Reading substitutions in a minibinder against a DUF971 protein

The target is a DUF971 domain-containing protein from a Chloroflexota bacterium, with this sequence: MMQITWEGGHVSSYRGEQLRWACPCAECRGEAGAPGRLSRVRNLPDEELRIQDVTLVGQYALQIRFDSGHATGLYSFSYLRSLDRADRPG

The starting design is a 94-residue minibinder: GPKPLRIRLAPDGEEEIPWSELRALLDELGEGGERELLFRFRDPDDEKDSIYDLTIIIRRPDPDNPNLARVEQYVFENGEFLISFSVDLDLSNQ

The predicted pose of the binder on its target:
Amino acid sequence: MMQITWEGGHVSSYRGEQLRWACPCAECRGEAGAPGRLSRVRNLPDEELRIQDVTLVGQYALQIRFDSGHATGLYSFSYLRSLDRADRPG
Amino acid sequence: GPKPLRIRLAPDGEEEIPWSELRALLDELGEGGERELLFRFRDPDDEKDSIYDLTIIIRRPDPDNPNLARVEQYVFENGEFLISFSVDLDLSNQ
Repeated sequence: MMQITWEGGHVSSYRGEQLRWACPCAECRGEAGAPGRLSRVRNLPDEELRIQDVTLVGQYALQIRFDSGHATGLYSFSYLRSLDRADRPG
Repeated sequence: GPKPLRIRLAPDGEEEIPWSELRALLDELGEGGERELLFRFRDPDDEKDSIYDLTIIIRRPDPDNPNLARVEQYVFENGEFLISFSVDLDLSNQ
């Protein structure tokens, strides 16, 4: 579980599973015109879903490392906020 | 072997805390204890040239489960709260 408290006091909560499936890196999401790795699988092993560490990057994003060693996702704070709002366009 | 916990401090790189040190720290804290780390820095790539304060708190979220650690980080920009985040880590596989 990861929690964020934003300016204004709103609190967002994220499970490791949610973050892993929402990984924004090029491998996971895909490049323009090409599907990403995660669009090709239905399930991930538990070690892909467990958060190992979270690192602040440039005061604008979080790098999230999973127990599998996957750490290429850079989650901007704006991206994380968009995951919290169900009606926000993807 | 166990993987170290990394706490990255922009822009100067990252600090690593090995899992064995984290576990020993958590054992010393006892019920309701916490360890606080305080940093102040400027980001050389930051267009605003702001002064940042980063507070990192490492605590035991559950006194009955020694395999759980909570790492909280609080970021202030020029003295004003910007954001905070926390993560719960499971040390049982370490």

The site takes in the target's N-terminal segment from M1 to E7, the stretch from R50 to Q59, and L62, R65, D67 and F77. The binder's sixth strand lies along the first of these, with binder S84, S86 and D88 making backbone hydrogen bonds to target T5, Q3 and M1. All structures and binding outcomes here are computed predictions, not measurements. Each design is compared with the parent sequence, meaning the best one so far, and substitutions always refer to the binder.

Do R6K and I83W together weaken the interaction? Yes, it is predicted to weaken, and the parent sequence stays. Binder R6 starts near the like-charged target R65, while binder I83 rests against target I4, W6 and F77. The variant has no reliable pose. Tryptophan may be too large for that hydrophobic spot, but the two effects cannot be separated.

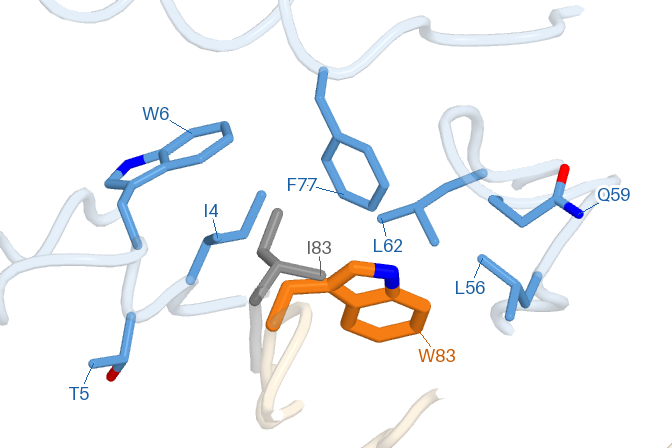
I83W is shown with target I4, W6 and F77 nearby; in the close-ups the old side chain is gray, the new one orange and target residues blue. Dashes in these pictures mark polar contacts in a single prediction; the text goes by what most predictions agree on, which may be fewer bonds.

What is the binding outcome of R8Q with F85Q? A predicted reduction, so neither is kept. In the parent sequence, R8 only grazes target L56, V57 and Q63, whereas F85 lies against target I4, V54 and L62. No dependable complex emerges. A polar amide on that greasy patch is the likelier cause, though R8Q may contribute.

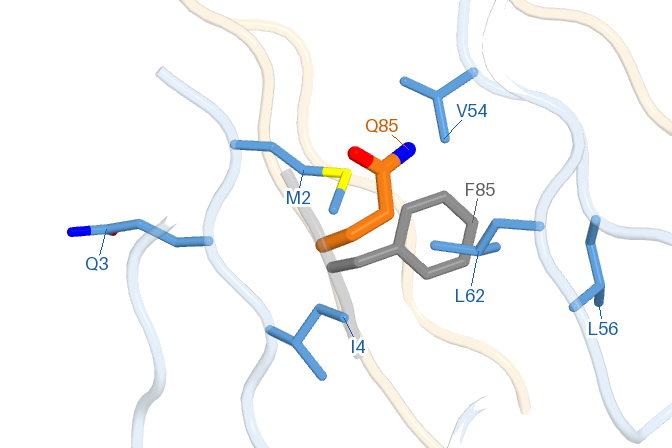
F85Q is shown with target I4, V54, L56 and L62.

For binding, is the F41L variant an upgrade or a downgrade? Neither; it is a predicted sideways move and is not carried forward. Neither phenylalanine nor leucine at this third-strand position keeps in contact with the target. Binder Q94 picks up a contact with target Q52, to no evident benefit.

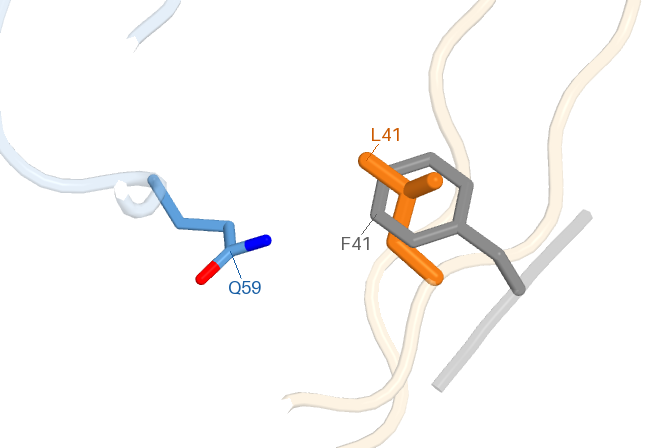
F41L is shown with target Q59.

With Q73M and F85R, does the binder become less sticky toward the target? Yes, less sticky in the prediction, and both are dropped. Binder Q73 hydrogen-bonds to the backbone of target V54, which a methionine side chain cannot do in the same way. Arginine brings a charge to the hydrophobic patch under binder F85. Either could explain why the variant finds no convincing pose.

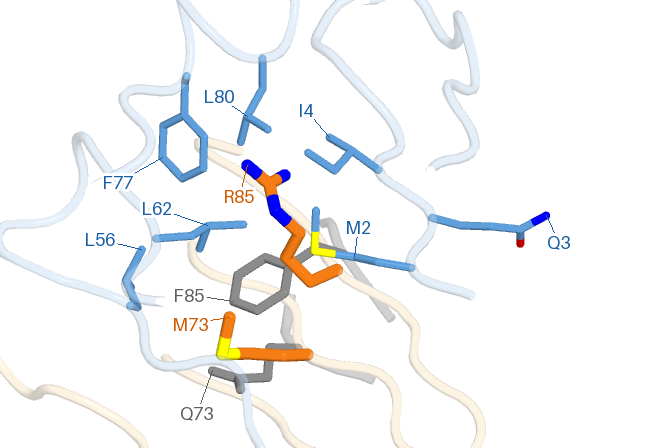
The Q73M and F85R variant is laid onto the earlier design's pose, with target I4, L56, L62 and F77.

Do E14V and L82F weaken the interaction? No, it is predicted to tighten greatly, and this design becomes the parent sequence. Binder position 14 has no lasting target contact before or after. On the sixth strand, L82 merely brushes target W6 and E7, but F82 settles against target Q59 and F77. The broader aromatic ring plausibly covers surface that leucine misses, although E14V is not ruled out as a contributor.

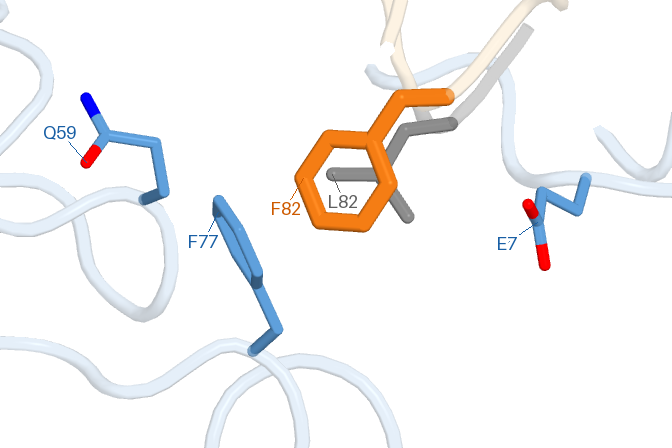
L82F is shown with target E7, Q59 and F77.

What do F81R and F85I do to binding? They bring a large predicted reduction and are discarded. Binder F81 lies over target T5 and E7, and binder F85 now meets target I4, V54, L56 and L62. With both rings gone, the binder cannot be placed with confidence. Isoleucine is still hydrophobic, so shape may matter at position 85, but the loss of F81 could equally be responsible.

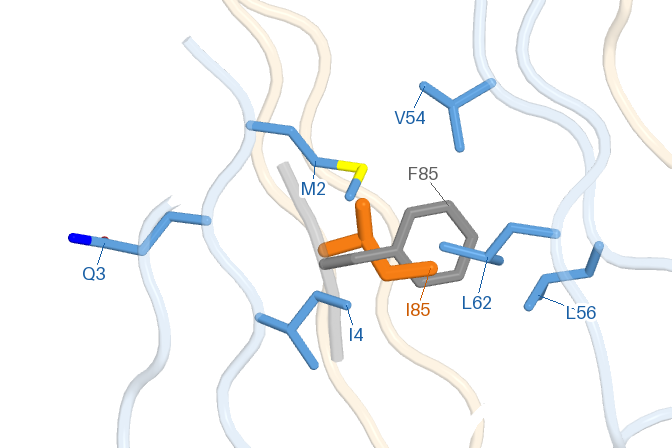
F85I is shown with target I4, V54, L56 and L62.

Is R6L an upgrade or a downgrade? A predicted downgrade, leaving the parent sequence in place. Binder R6 rests against target R65 despite their shared charge. Leucine gives that up and only skims target V54, and binder K3 loses its contact with target Q52. The lost packing apparently outweighs any relief from repulsion.

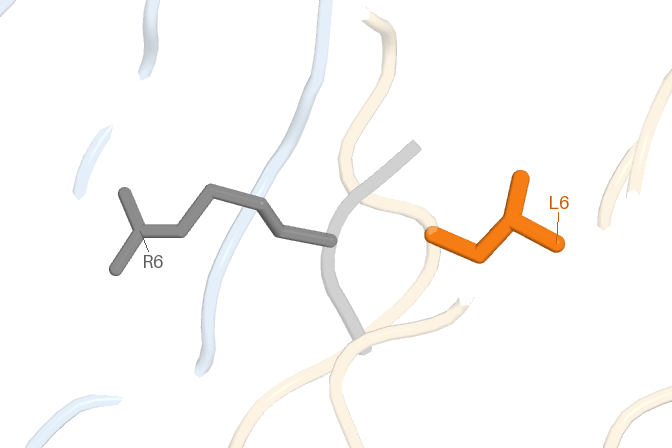
R6L is shown with the old binder laid onto the new pose, and no target residue is close enough to be drawn.

Does I83L make the binder less sticky? Yes, it is predicted to be far less sticky, so I83 stays. Isoleucine fits against target I4, W6 and F77, while the leucine variant has no trustworthy pose. The two residues are the same size, which points to shape: isoleucine branches next to the backbone, which favors a strand and may suit this spot.

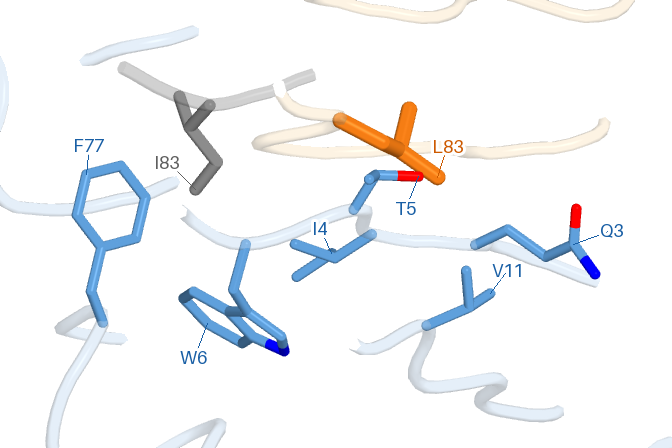
The I83L variant is laid onto the earlier design's pose, with target I4, T5, W6 and F77.

Do D43V and L89I weaken the interaction? No, predicted binding is essentially unaffected, and the parent sequence is retained. In a binder loop, D43 lightly touches target G58 and Q59, and valine just reaches Q59. Binder L89 contacts target I51 and Q52, while isoleucine keeps only Q52. This end of the sixth strand seems more forgiving than position 83.

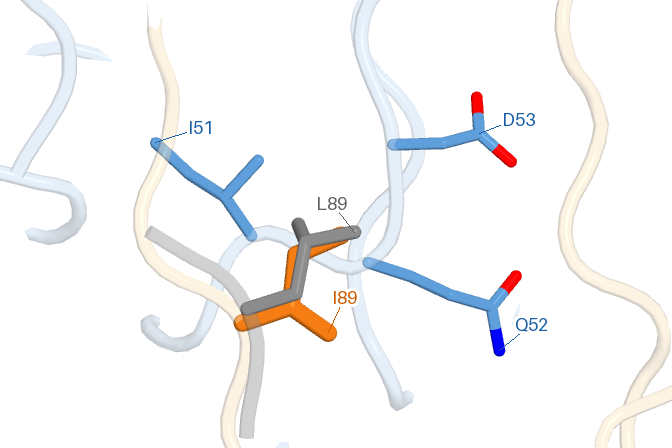
L89I is shown with target I51, Q52 and D53.

What is the outcome of R8P with D49S? A predicted reduction, and neither goes forward. Binder R8 lies against target T55 and L56, but proline reaches only T55. Proline also lacks a backbone NH and may disturb the binder's first strand. Position 49 has no regular target contact in either form, so R8P is the likelier, though unproven, cause.

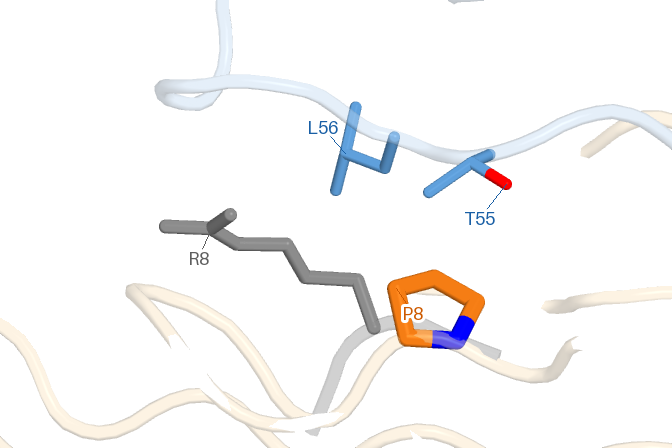
R8P is shown with target T55 and L56.

Is P4V an upgrade or a downgrade? A predicted upgrade, which becomes the parent sequence. The backbone hydrogen bond at binder position 4 switches from target R65 to Q52. Binder K3 gains packing and a salt bridge with target D67, and binder N93 meets target R50, although binder V87 loses target V54. Valine supplies a backbone NH and favors strands, which probably helps the first strand settle against the target.

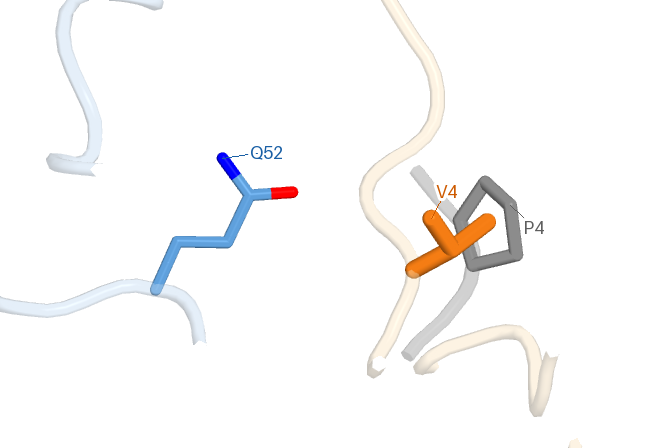
P4V is shown with target Q52.

With F41Y and P61V, is the binder less sticky? No, it is predicted to be stickier, and both join the parent sequence. Neither position holds a target contact before or after. Elsewhere, binder V87 regains target V54 and binder L5 loses target D53. These contacts do not clearly explain the gain.

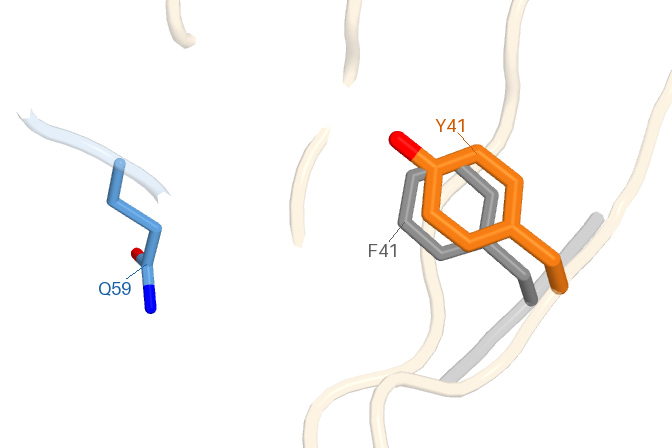
F41Y is shown with target Q59.

Does E47P weaken the interaction? No, the prediction is essentially unchanged, and E47 stays. This binder loop position makes no sustained target contact as glutamate or proline, which may be why losing a charge and stiffening the backbone matter little.

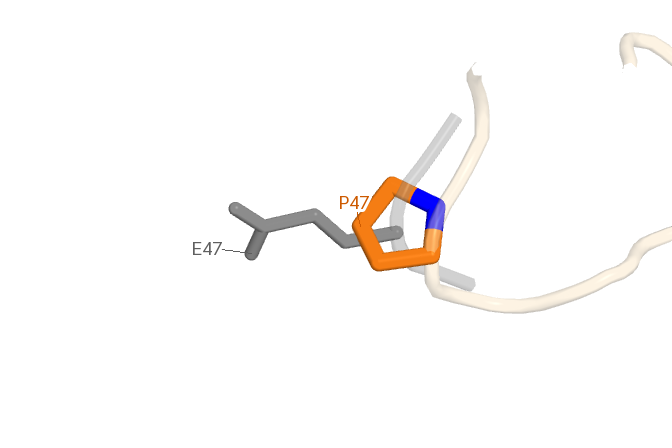
E47P is shown, with no target residue close enough to be drawn.

What is the binding outcome of V75Q? A predicted reduction, so V75 remains. Both side chains reach target L56 from the binder's fifth strand, but a polar amide is probably a poorer partner for leucine. Binder F81 also loses target T5 and E7. New contacts from binder F85 to target T55 and from binder D88 to target M1 do not appear to compensate.

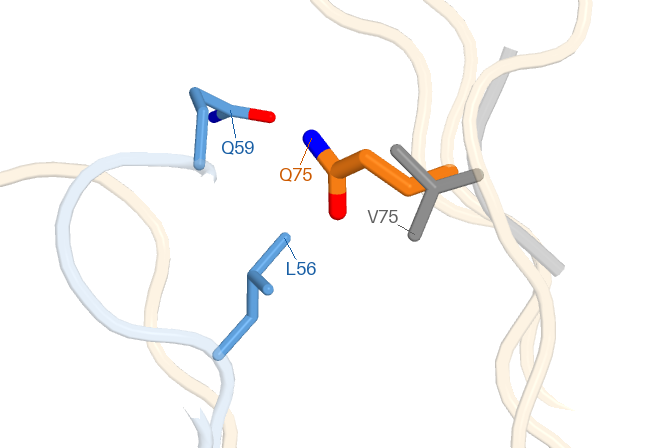
V75Q is shown with target L56 and Q59.

On the current parent sequence, is I83L an upgrade or a downgrade? A large predicted downgrade, and it is set aside. Once more, isoleucine's packing against target I4, W6 and F77 gives way to an uncertain pose. The substitutions adopted in between do not seem to loosen the shape requirement here.

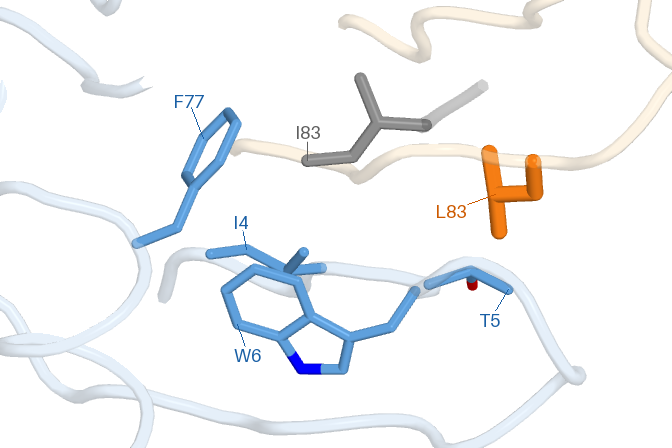
The I83L variant is laid onto the earlier design's pose, with target I4, W6 and F77.

Do L9I and E80R make the binder less sticky? No, they make it stickier in the prediction, and this is the new parent sequence. Binder position 9 has no stable target contact either way. Binder E80 has none either, but R80 forms a salt bridge with target E7. Binder R6 gains a backbone hydrogen bond to target T55 and packing with R65, while binder R8 trades a hydrogen bond to target Q63 for contact with L56. Charge pairing is a plausible reason, but neither substitution is tested alone.

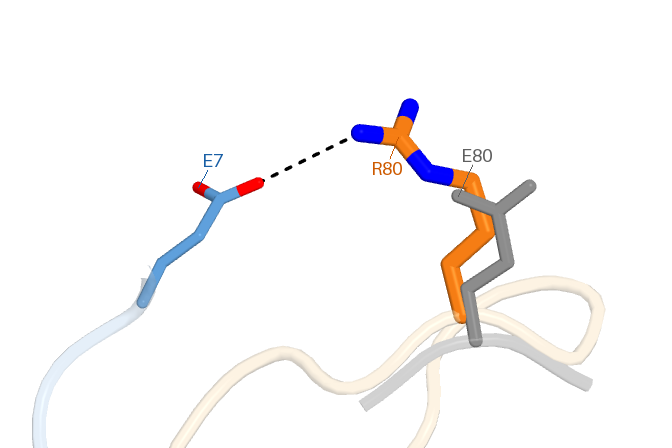
E80R is shown with target E7.

Does R6H weaken the interaction? No, predicted binding is essentially unaffected, and R6 is retained. Histidine preserves the backbone hydrogen bonds to target D53 and T55 and the packing against D53, T55 and R65. It also adds a hydrogen bond to D53 and removes the like-charge pairing, without a net gain. Taken with R6L, this suggests that keeping these contacts matters more than the charge.

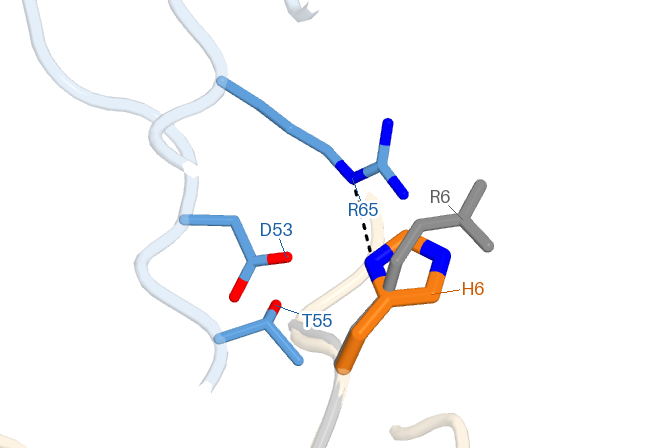
R6H is shown with target D53, T55 and R65.

What comes of E77Q with N93S? No meaningful predicted shift, so the parent sequence stands. Binder E77 has no persistent target contact, and glutamine only brushes target Q59. Binder N93 leans on target R50, whereas serine hydrogen-bonds to target D67. Binder R8 also loses its packing with target L56, and these small changes may cancel.

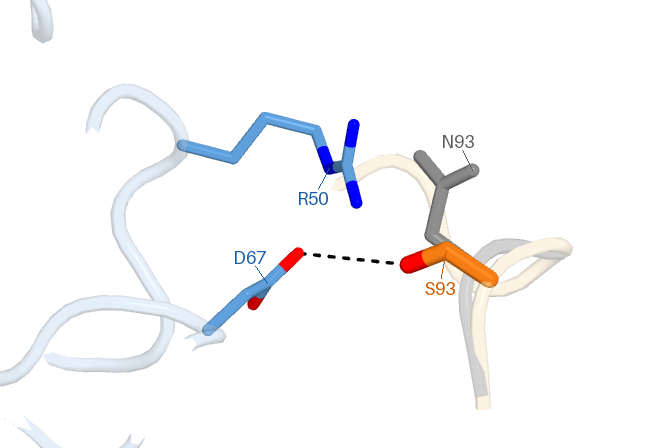
N93S is shown with target R50 and D67.

The best design overall carries P4V, L9I, E14V, F41Y, P61V, E80R and L82F. It is predicted to bind far better than the starting design, with a confidently modelled interface: GPKVLRIRIAPDGVEEIPWSELRALLDELGEGGERELLFRYRDPDDEKDSIYDLTIIIRRVDPDNPNLARVEQYVFENGRFFISFSVDLDLSNQ

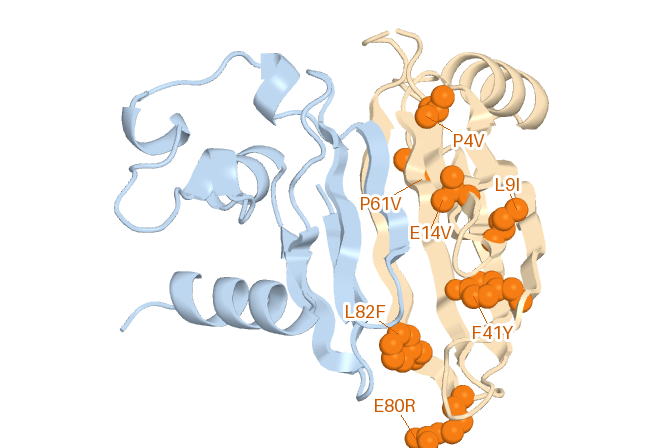
The whole final complex is shown with the target pale blue, the binder pale orange and the side chains that differ from the start as orange spheres.

What does this target want from a binder? The predictions favor a strand that pairs with target M1, Q3 and T5 and presents well-fitted hydrophobic side chains. The clearest preference is isoleucine at binder position 83, against target I4, W6 and F77. Phenylalanines at 81, 82 and 85 flank it, though their evidence comes from paired substitutions, and nonpolar valine at 75 suits target L56.

Around that core, the predictions favor valine over proline at binder position 4, and arginine or histidine at 6. The best design also pairs binder K3 with target D67 and binder R80 with target E7, and keeps binder Q73 hydrogen-bonded to the target backbone. The predictions argue against leucine at 83 or 6 and glutamine at 75. Less certainly, they disfavor tryptophan at 83, proline at 8 and giving up the aromatic rings at 81 and 85.